Researcher: The target is a bacterial ribosomal subunit interface protein: MQIIIKGLKGFNVYKETESYILKKFQKFEKMVKEPAILELTLAHTHASKQTIDKVIHLTFTMPGLKKSEHLEEISIHFEESVDLLQERFENFLRRSKEKRIESARHPKKYYTAKRLEEEAGEI

The starting minibinder is: LRRIINELIDEIDEEAFPLWKEFLEEEEEFEENGKDNPEDKKAFEKYKKEYYKELFEFHELKIKLRALL

Computed backbone of the complex, before any changes:
Amino acid sequence: MQIIIKGLKGFNVYKETESYILKKFQKFEKMVKEPAILELTLAHTHASKQTIDKVIHLTFTMPGLKKSEHLEEISIHFEESVDLLQERFENFLRRSKEKRIESARHPKKYYTAKRLEEEAGEI
Amino acid sequence: LRRIINELIDEIDEEAFPLWKEFLEEEEEFEENGKDNPEDKKAFEKYKKEYYKELFEFHELKIKLRALL
Repeated sequence: MQIIIKGLKGFNVYKETESYILKKFQKFEKMVKEPAILELTLAHTHASKQTIDKVIHLTFTMPGLKKSEHLEEISIHFEESVDLLQERFENFLRRSKEKRIESARHPKKYYTAKRLEEEAGEI
Repeated sequence: LRRIINELIDEIDEEAFPLWKEFLEEEEEFEENGKDNPEDKKAFEKYKKEYYKELFEFHELKIKLRALL
């Protein structure tokens, strides 16, 4: 998996932040089909009077995805945004794998509807 | 209910993605064609502020959804 870490419009990403991202996302290298591209774009929103201004946009593509996946998080510190994105990206990869297995075997629309009904109708 | 809330959070980002793509295209166009023009610079800075305001509104909605977990 190619991991691209860049700053929006020449924003300089600190090496410590870059290393943290690589450390947190390294485990996913074995969970993706090649060629796979994970791109994280870091920015400050510069919204005045806000301390929550460290945004990360995550874009991911690999063979078998119909469209790229996009996740974004904003936090006070980049590391918080990274932690949230790691958790969400892991959930995305697990759901994507389950979807491929189901479409190769048979559609499980009934099971999915039943699961949603159980979660929504916990009365 | 947790699964549904997480799906809604993912849907917010799906809604935001076209706006992100448009922003990247506008920034690239500005860098290639508009950076030498003070009027274009002023217009792009206004556009950028409006985009980040909308992005923060999406963030606030995700926070409200997470509070239900």

Modeller: All structures and binding effects here are computed predictions, not laboratory measurements.

Researcher: The first mutant combines I4T, I9F and Y51F. Binder Ile4 has no steady contact, Ile9 grazes target Arg88, and Tyr51 grazes target His57 and Glu72.

Modeller: Computed binding goes down, and the binder cannot be placed reliably. The substitutions may disturb its own helix packing, but none can be blamed individually.

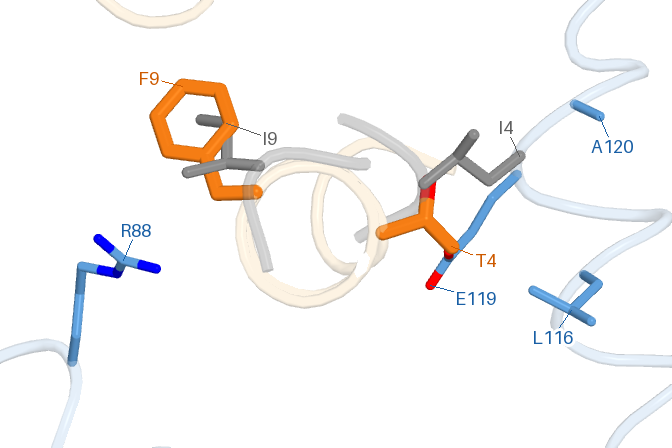
I9F and I4T overlaid on the earlier pose near target Arg88 and Leu116, with old side chains gray, new ones orange and target residues blue. The close-ups each come from a single predicted structure, whose polar contacts are dashed; some don't hold up in repeat predictions, and the text doesn't count them.

Researcher: What about E7D? Glu7, in the binder's first helix, only brushes target Arg95.

Modeller: It scores level with the starting design, which remains the incumbent. Asp7 forms a salt bridge with Arg95, but the pose shifts and binder Phe56 loses target Gln50, perhaps offsetting the gain.

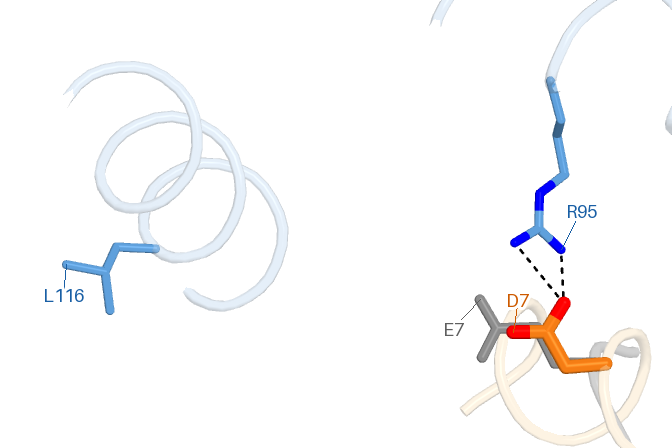
E7D with target Arg95 and Leu116.

Researcher: D10H replaces a first-helix aspartate that forms salt bridges with target Arg88 and Arg95.

Modeller: That is predicted to weaken binding, and the pose becomes uncertain. Histidine is mostly neutral, so it probably cannot replace a carboxylate between these arginines.

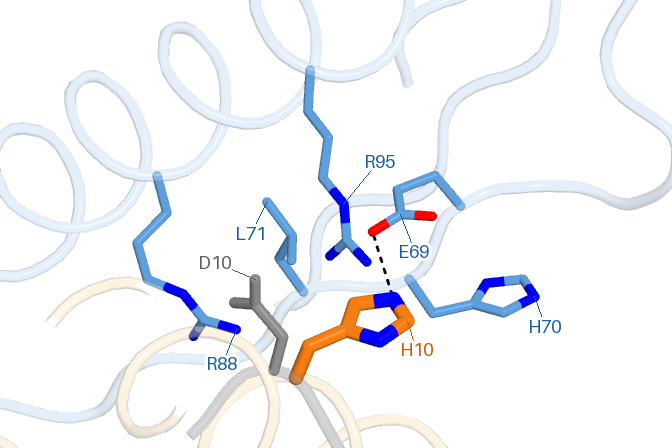
D10H with target Arg88 and Arg95.

Researcher: And L1R, at the binder's N-terminus, where leucine has no lasting target contact?

Modeller: Computed binding hardly moves. Arginine finds no steady partner either, so the incumbent stays.

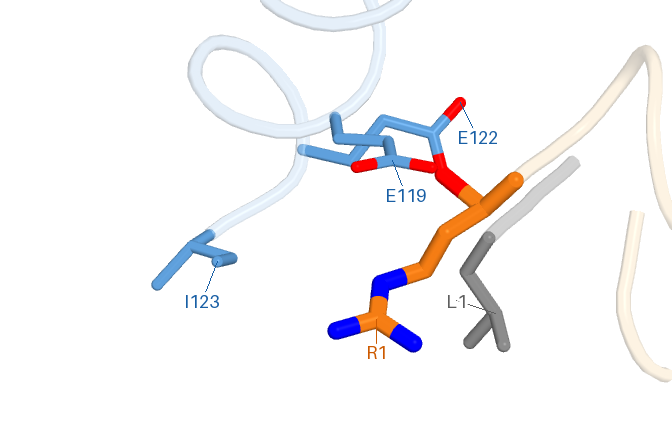
L1R with target Glu119, Glu122 and Ile123.

Researcher: Tyr52, in the binder's second helix, rests against Thr45 in a target loop. What does Y52R do?

Modeller: It scores below the incumbent, with no dependable placement. A long, positive side chain may suit this loop poorly.

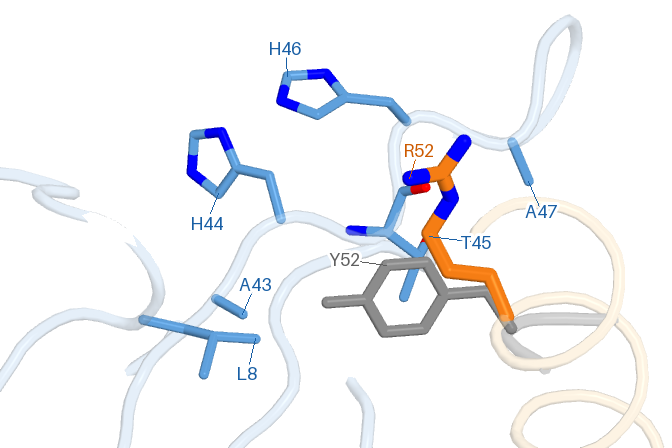
Y52R overlaid on the earlier pose beside target Thr45, His46 and Ala47.

Researcher: What does Y52E do to that same tyrosine beside target Thr45?

Modeller: Computed binding goes up, making this the incumbent. Glu52 lies against target Thr45 and Ala47 and hydrogen bonds to the backbone of His46. Binder Asp13, Phe17 and Phe56 gain target His70, Ser68 and Ser48 respectively, though Phe56 loses Gln50. A slimmer side chain that accepts a backbone hydrogen bond may let the binder settle better.

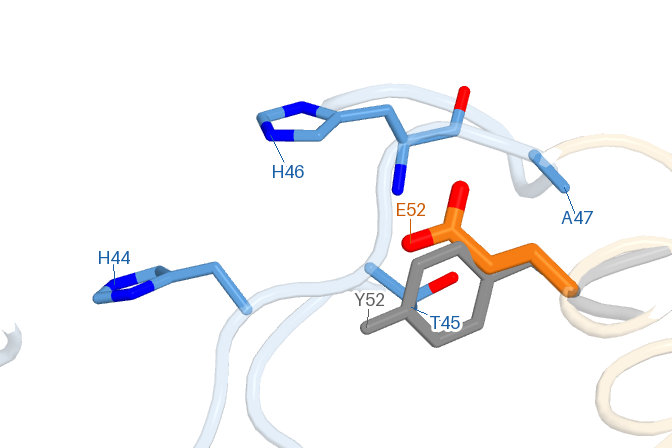
Y52E with target Thr45, His46 and Ala47, the old binder overlaid on the new pose.

Researcher: Next come E14D, E27M and R66A together. Binder Glu14 forms a salt bridge with target Lys67, and Glu27 leans on target Lys9. Binder Arg66 pairs with target Glu73, though it sits near the like-charged Arg88.

Modeller: The mutant scores far below the incumbent, and its pose is unreliable. Shortening one salt-bridge partner and removing another could be costly, but the individual effects cannot be separated.

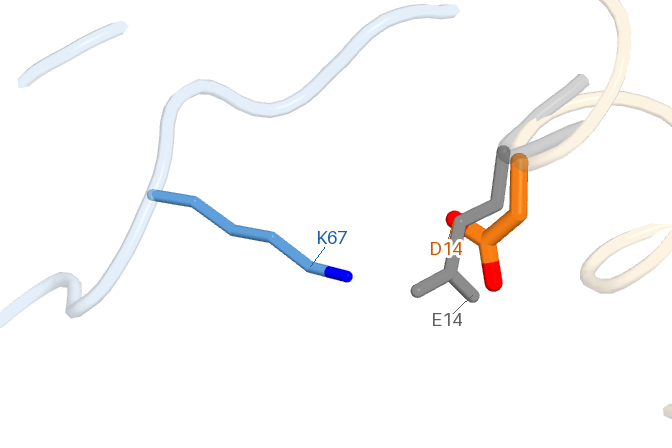
E14D overlaid on the earlier pose beside target Lys67.

Researcher: What about E27L alone, replacing the first-helix glutamate that leans on target Lys9?

Modeller: It is predicted to strengthen binding and is carried forward. Leu27 nestles against both Leu8 and Lys9 of the target, and binder Trp20 also picks up Leu8. Lysine has a hydrocarbon stem beneath its charge, so this spot probably acts as a small hydrophobic patch.

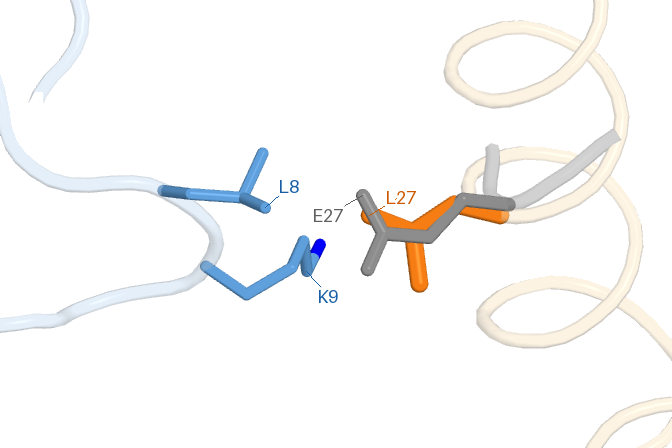
E27L with target Leu8 and Lys9.

Researcher: How does E7D fare in this background, where Glu7 still just grazes target Arg95?

Modeller: It ties with the incumbent and is not kept. The salt bridge to Arg95 appears again, so a new ion pair need not improve predicted binding.

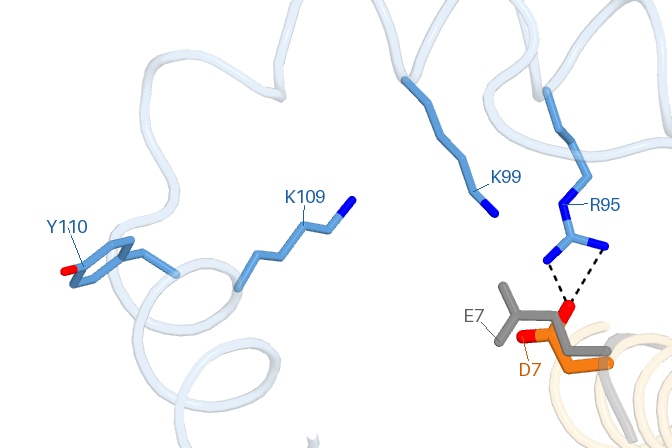
E7D with target Arg95, Lys99 and Lys109.

Researcher: E11D shortens a first-helix glutamate with no steady target partner.

Modeller: Computed binding is essentially unchanged. Asp11 keeps the charge and likewise makes no lasting contact.

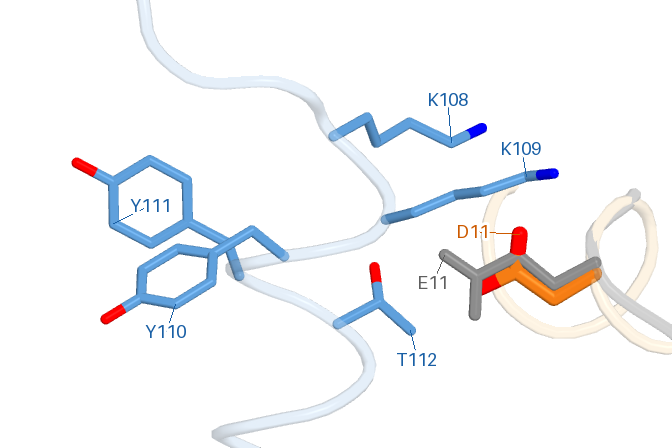
E11D with target Lys108, Lys109 and Tyr110.

Researcher: Leu55, in the binder's second helix, sits against Ile74 on a target strand. What happens with L55I?

Modeller: The two score about the same, so leucine stays. Ile55 only skims target Thr45, Glu72 and Ile74, which suggests that leucine's hydrophobic contact contributes little.

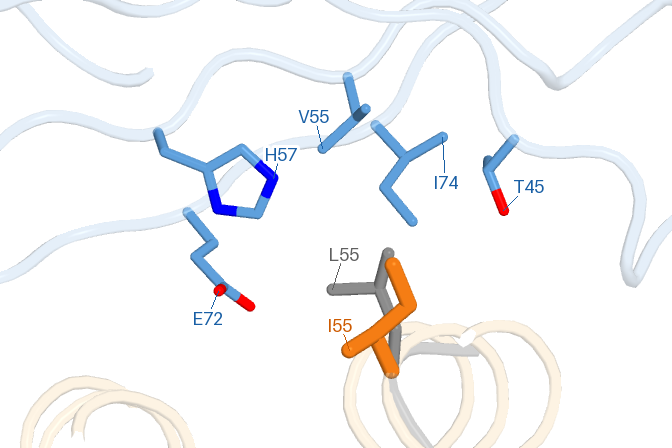
L55I with target Thr45, Glu72 and Ile74.

Researcher: Now take E14L, K53Q and R66N. Binder Glu14 and Arg66 pair with target Lys67 and Glu73, while binder Lys53 brushes target Ala47.

Modeller: Computed binding goes down sharply, and no trustworthy pose emerges. Neither salt bridge can survive these neutral replacements. Both mutants altering positions 14 and 66 do very poorly, which implicates that pair without isolating either residue.

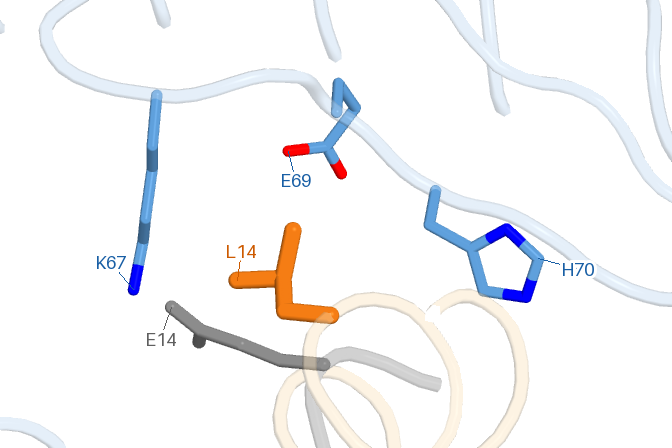
E14L overlaid on the earlier pose near target Lys67, Glu69 and His70.

Researcher: And E15I? Glu15, in the binder's first helix, holds no steady target contact.

Modeller: It is predicted to weaken binding. Ile15 makes no lasting contact either, but the pose shifts: binder Phe17 loses target Ser68, and binder Trp20 loses target His70. The effect looks indirect, perhaps because a beta-branched residue suits the helix less well.

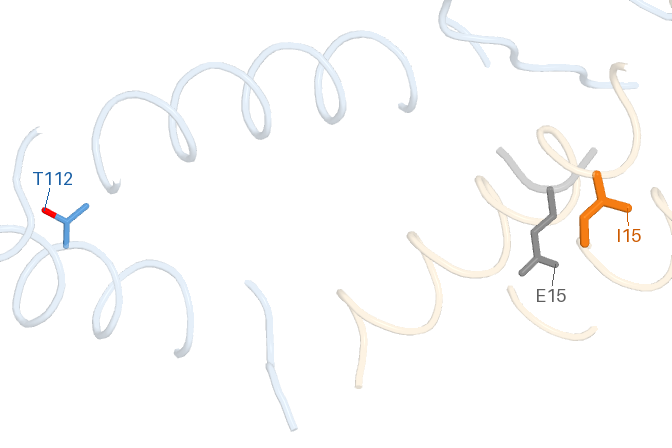
E15I with target Thr112.

Researcher: The next mutant carries E7W, L8M and H59Y. Binder Glu7 and Leu8 lightly touch target Arg95 and Leu116 respectively, and binder His59 rests on target Ile74.

Modeller: It scores below the incumbent. Tyr59 keeps Ile74 and adds target Ile52, while Trp7 and Met8 find no steady partners. The contacts do not reveal which substitution is responsible.

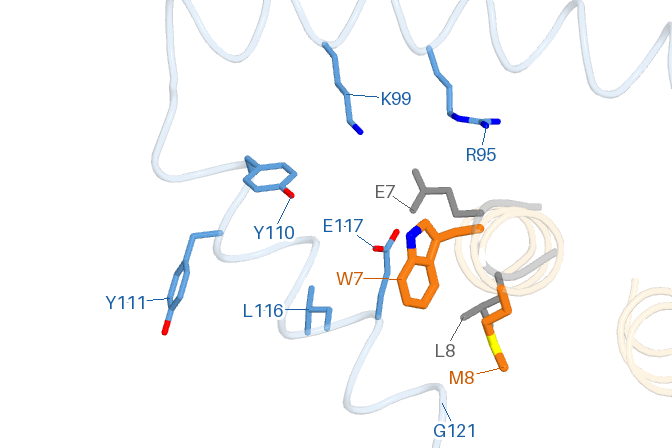
L8M and E7W with target Arg95, Leu116 and Glu117.

Researcher: What about L55Q, at the binder leucine lying against target Ile74?

Modeller: Computed binding goes up, and this becomes the incumbent. Gln55 hydrogen bonds to target Thr45, His57 and Glu72 while lying against Thr45 and Ile74, although binder Glu52 loses target Ala47. The site is largely polar, and an amide can both donate and accept hydrogen bonds. That probably explains its advantage over leucine and isoleucine, which can do neither with their side chains.

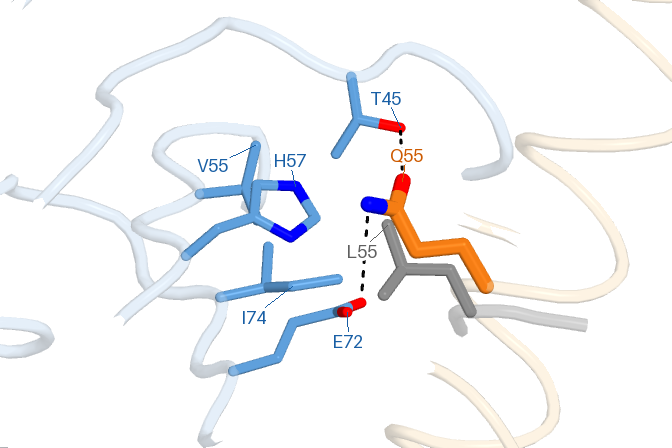
L55Q with target Thr45, His57, Glu72 and Ile74.

Researcher: E28R reverses the charge of a first-helix residue with no lasting target contact.

Modeller: The prediction is about even, so the incumbent stands. Arg28 also stays unengaged, even though its neighbour Leu27 is in the interface.

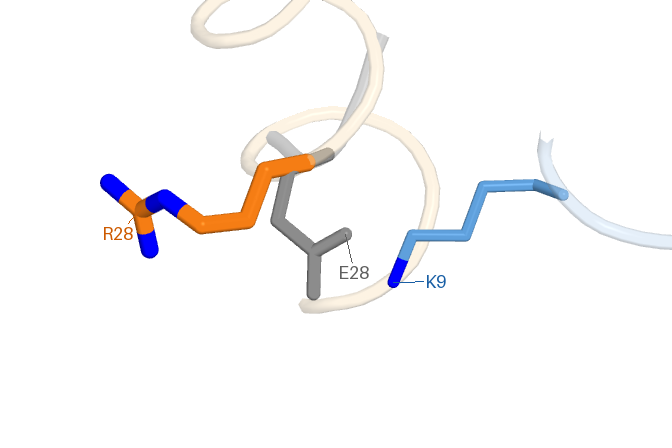
E28R with target Lys9.

Researcher: How about R3H? Arg3, near the start of the binder's first helix, forms a salt bridge with target Glu98.

Modeller: Computed binding holds roughly steady, and the substitution is not kept. His3 has no stable partner, the pose shifts, and binder Gln55 gains packing against target Glu72. The salt bridge seems dispensable, or the shift compensates for its loss.

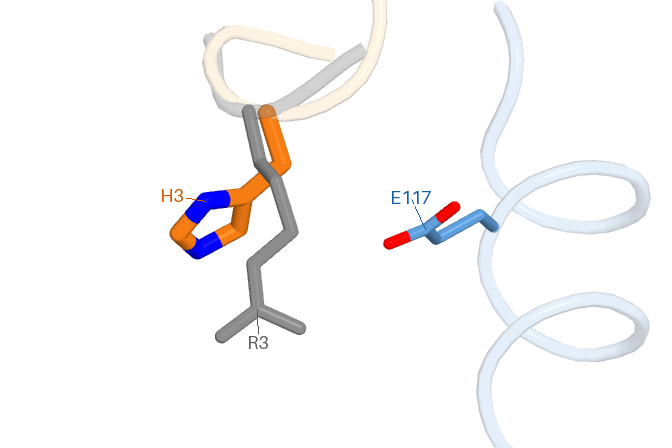
R3H with target Glu117, the old binder overlaid on the new pose.

Researcher: E52Y restores the original tyrosine, where binder Glu52 now lies against target Thr45.

Modeller: This scores below the incumbent. Tyr52 spreads across target Thr45, His46 and Ala47, and binder Glu15 and Gln55 gain packing on target Tyr110 and Glu72. However, Gln55 loses its hydrogen bond to target His57, and binder Asp13 loses target His70. The ring may nudge the binder out of its preferred seating, so broader local contact does not pay off.

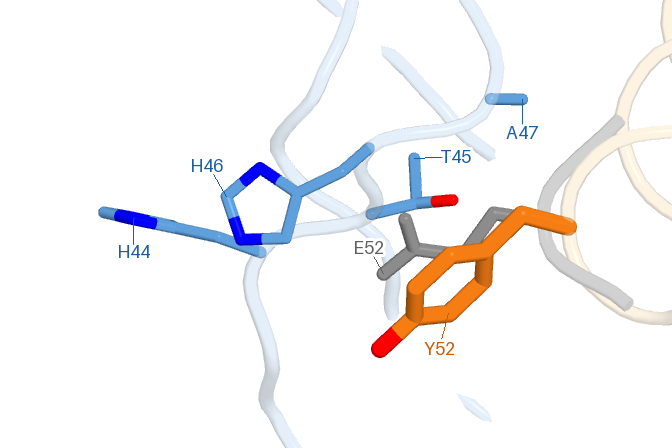
E52Y with target Thr45, His46 and Ala47.

Researcher: What happens with E25R, K48E and K64E together? Binder Glu25 and Lys48 have no steady target contacts, and Lys64 forms a salt bridge with target Glu117.

Modeller: The combination is predicted to strengthen binding and is kept. Glu48, in the second helix, forms a salt bridge with target Lys9, and binder Gln55 gains target Val55. Arg25 and Glu64 have no lasting partners, so the Glu117 bridge is gone. The new pairing with Lys9 is a plausible cause, but no mutant isolates it.

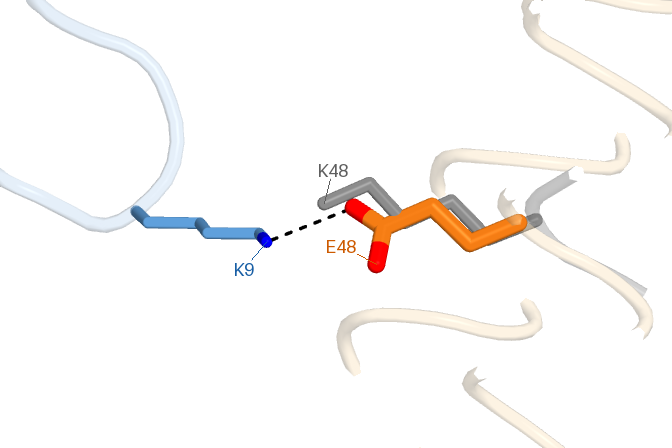
K48E with target Lys9.

Researcher: Which design comes out best overall?

Modeller: That last incumbent, carrying E25R, E27L, K48E, Y52E, L55Q and K64E. Its computed binding is far above the starting design's, and its interface is predicted with confidence.

Its sequence is: LRRIINELIDEIDEEAFPLWKEFLRELEEFEENGKDNPEDKKAFEKYEKEYEKEQFEFHELKIELRALL

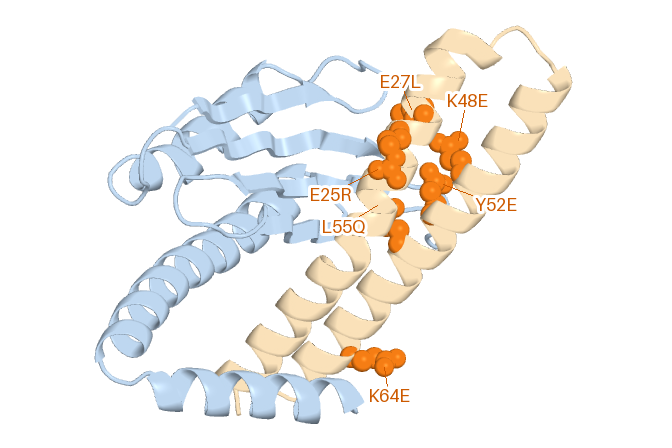
The final complex, with the target pale blue, the binder pale orange and side chains that differ from the start as orange spheres.

Researcher: What does this target want from a binder?

Modeller: The predictions favor a mixed polar and hydrophobic face. On the first helix, keep acidic Asp10 against target Arg88 and Arg95. Asp13 also pairs with Arg88 and hydrogen bonds to the target's Glu72 backbone. Aromatic binder Phe17 and Trp20 cover the strand surface around target Thr41, His57, Thr59 and His70, though these two and Asp13 are never substituted. Position 27 favors leucine over glutamate against target Leu8 and Lys9.

On the second helix, the predictions favor glutamate at 52, beside the target's Thr45 and His46, and glutamine at 55, to hydrogen bond with target Thr45, His57 and Glu72. Binder His59 contacts target Ile74, and Lys62 reaches the Glu72 backbone. The binder's Glu14, Glu48 and Arg66 pair with target Lys67, Lys9 and Glu73 respectively, and look worth keeping on the evidence of combined substitutions.

The predictions argue against histidine at 10, isoleucine at 15, arginine or tyrosine at 52, a purely hydrophobic residue at 55, and altering 14 and 66 together. The single substitutions at 1, 3, 7, 11 and 28 make little difference, even where a salt bridge is gained or lost.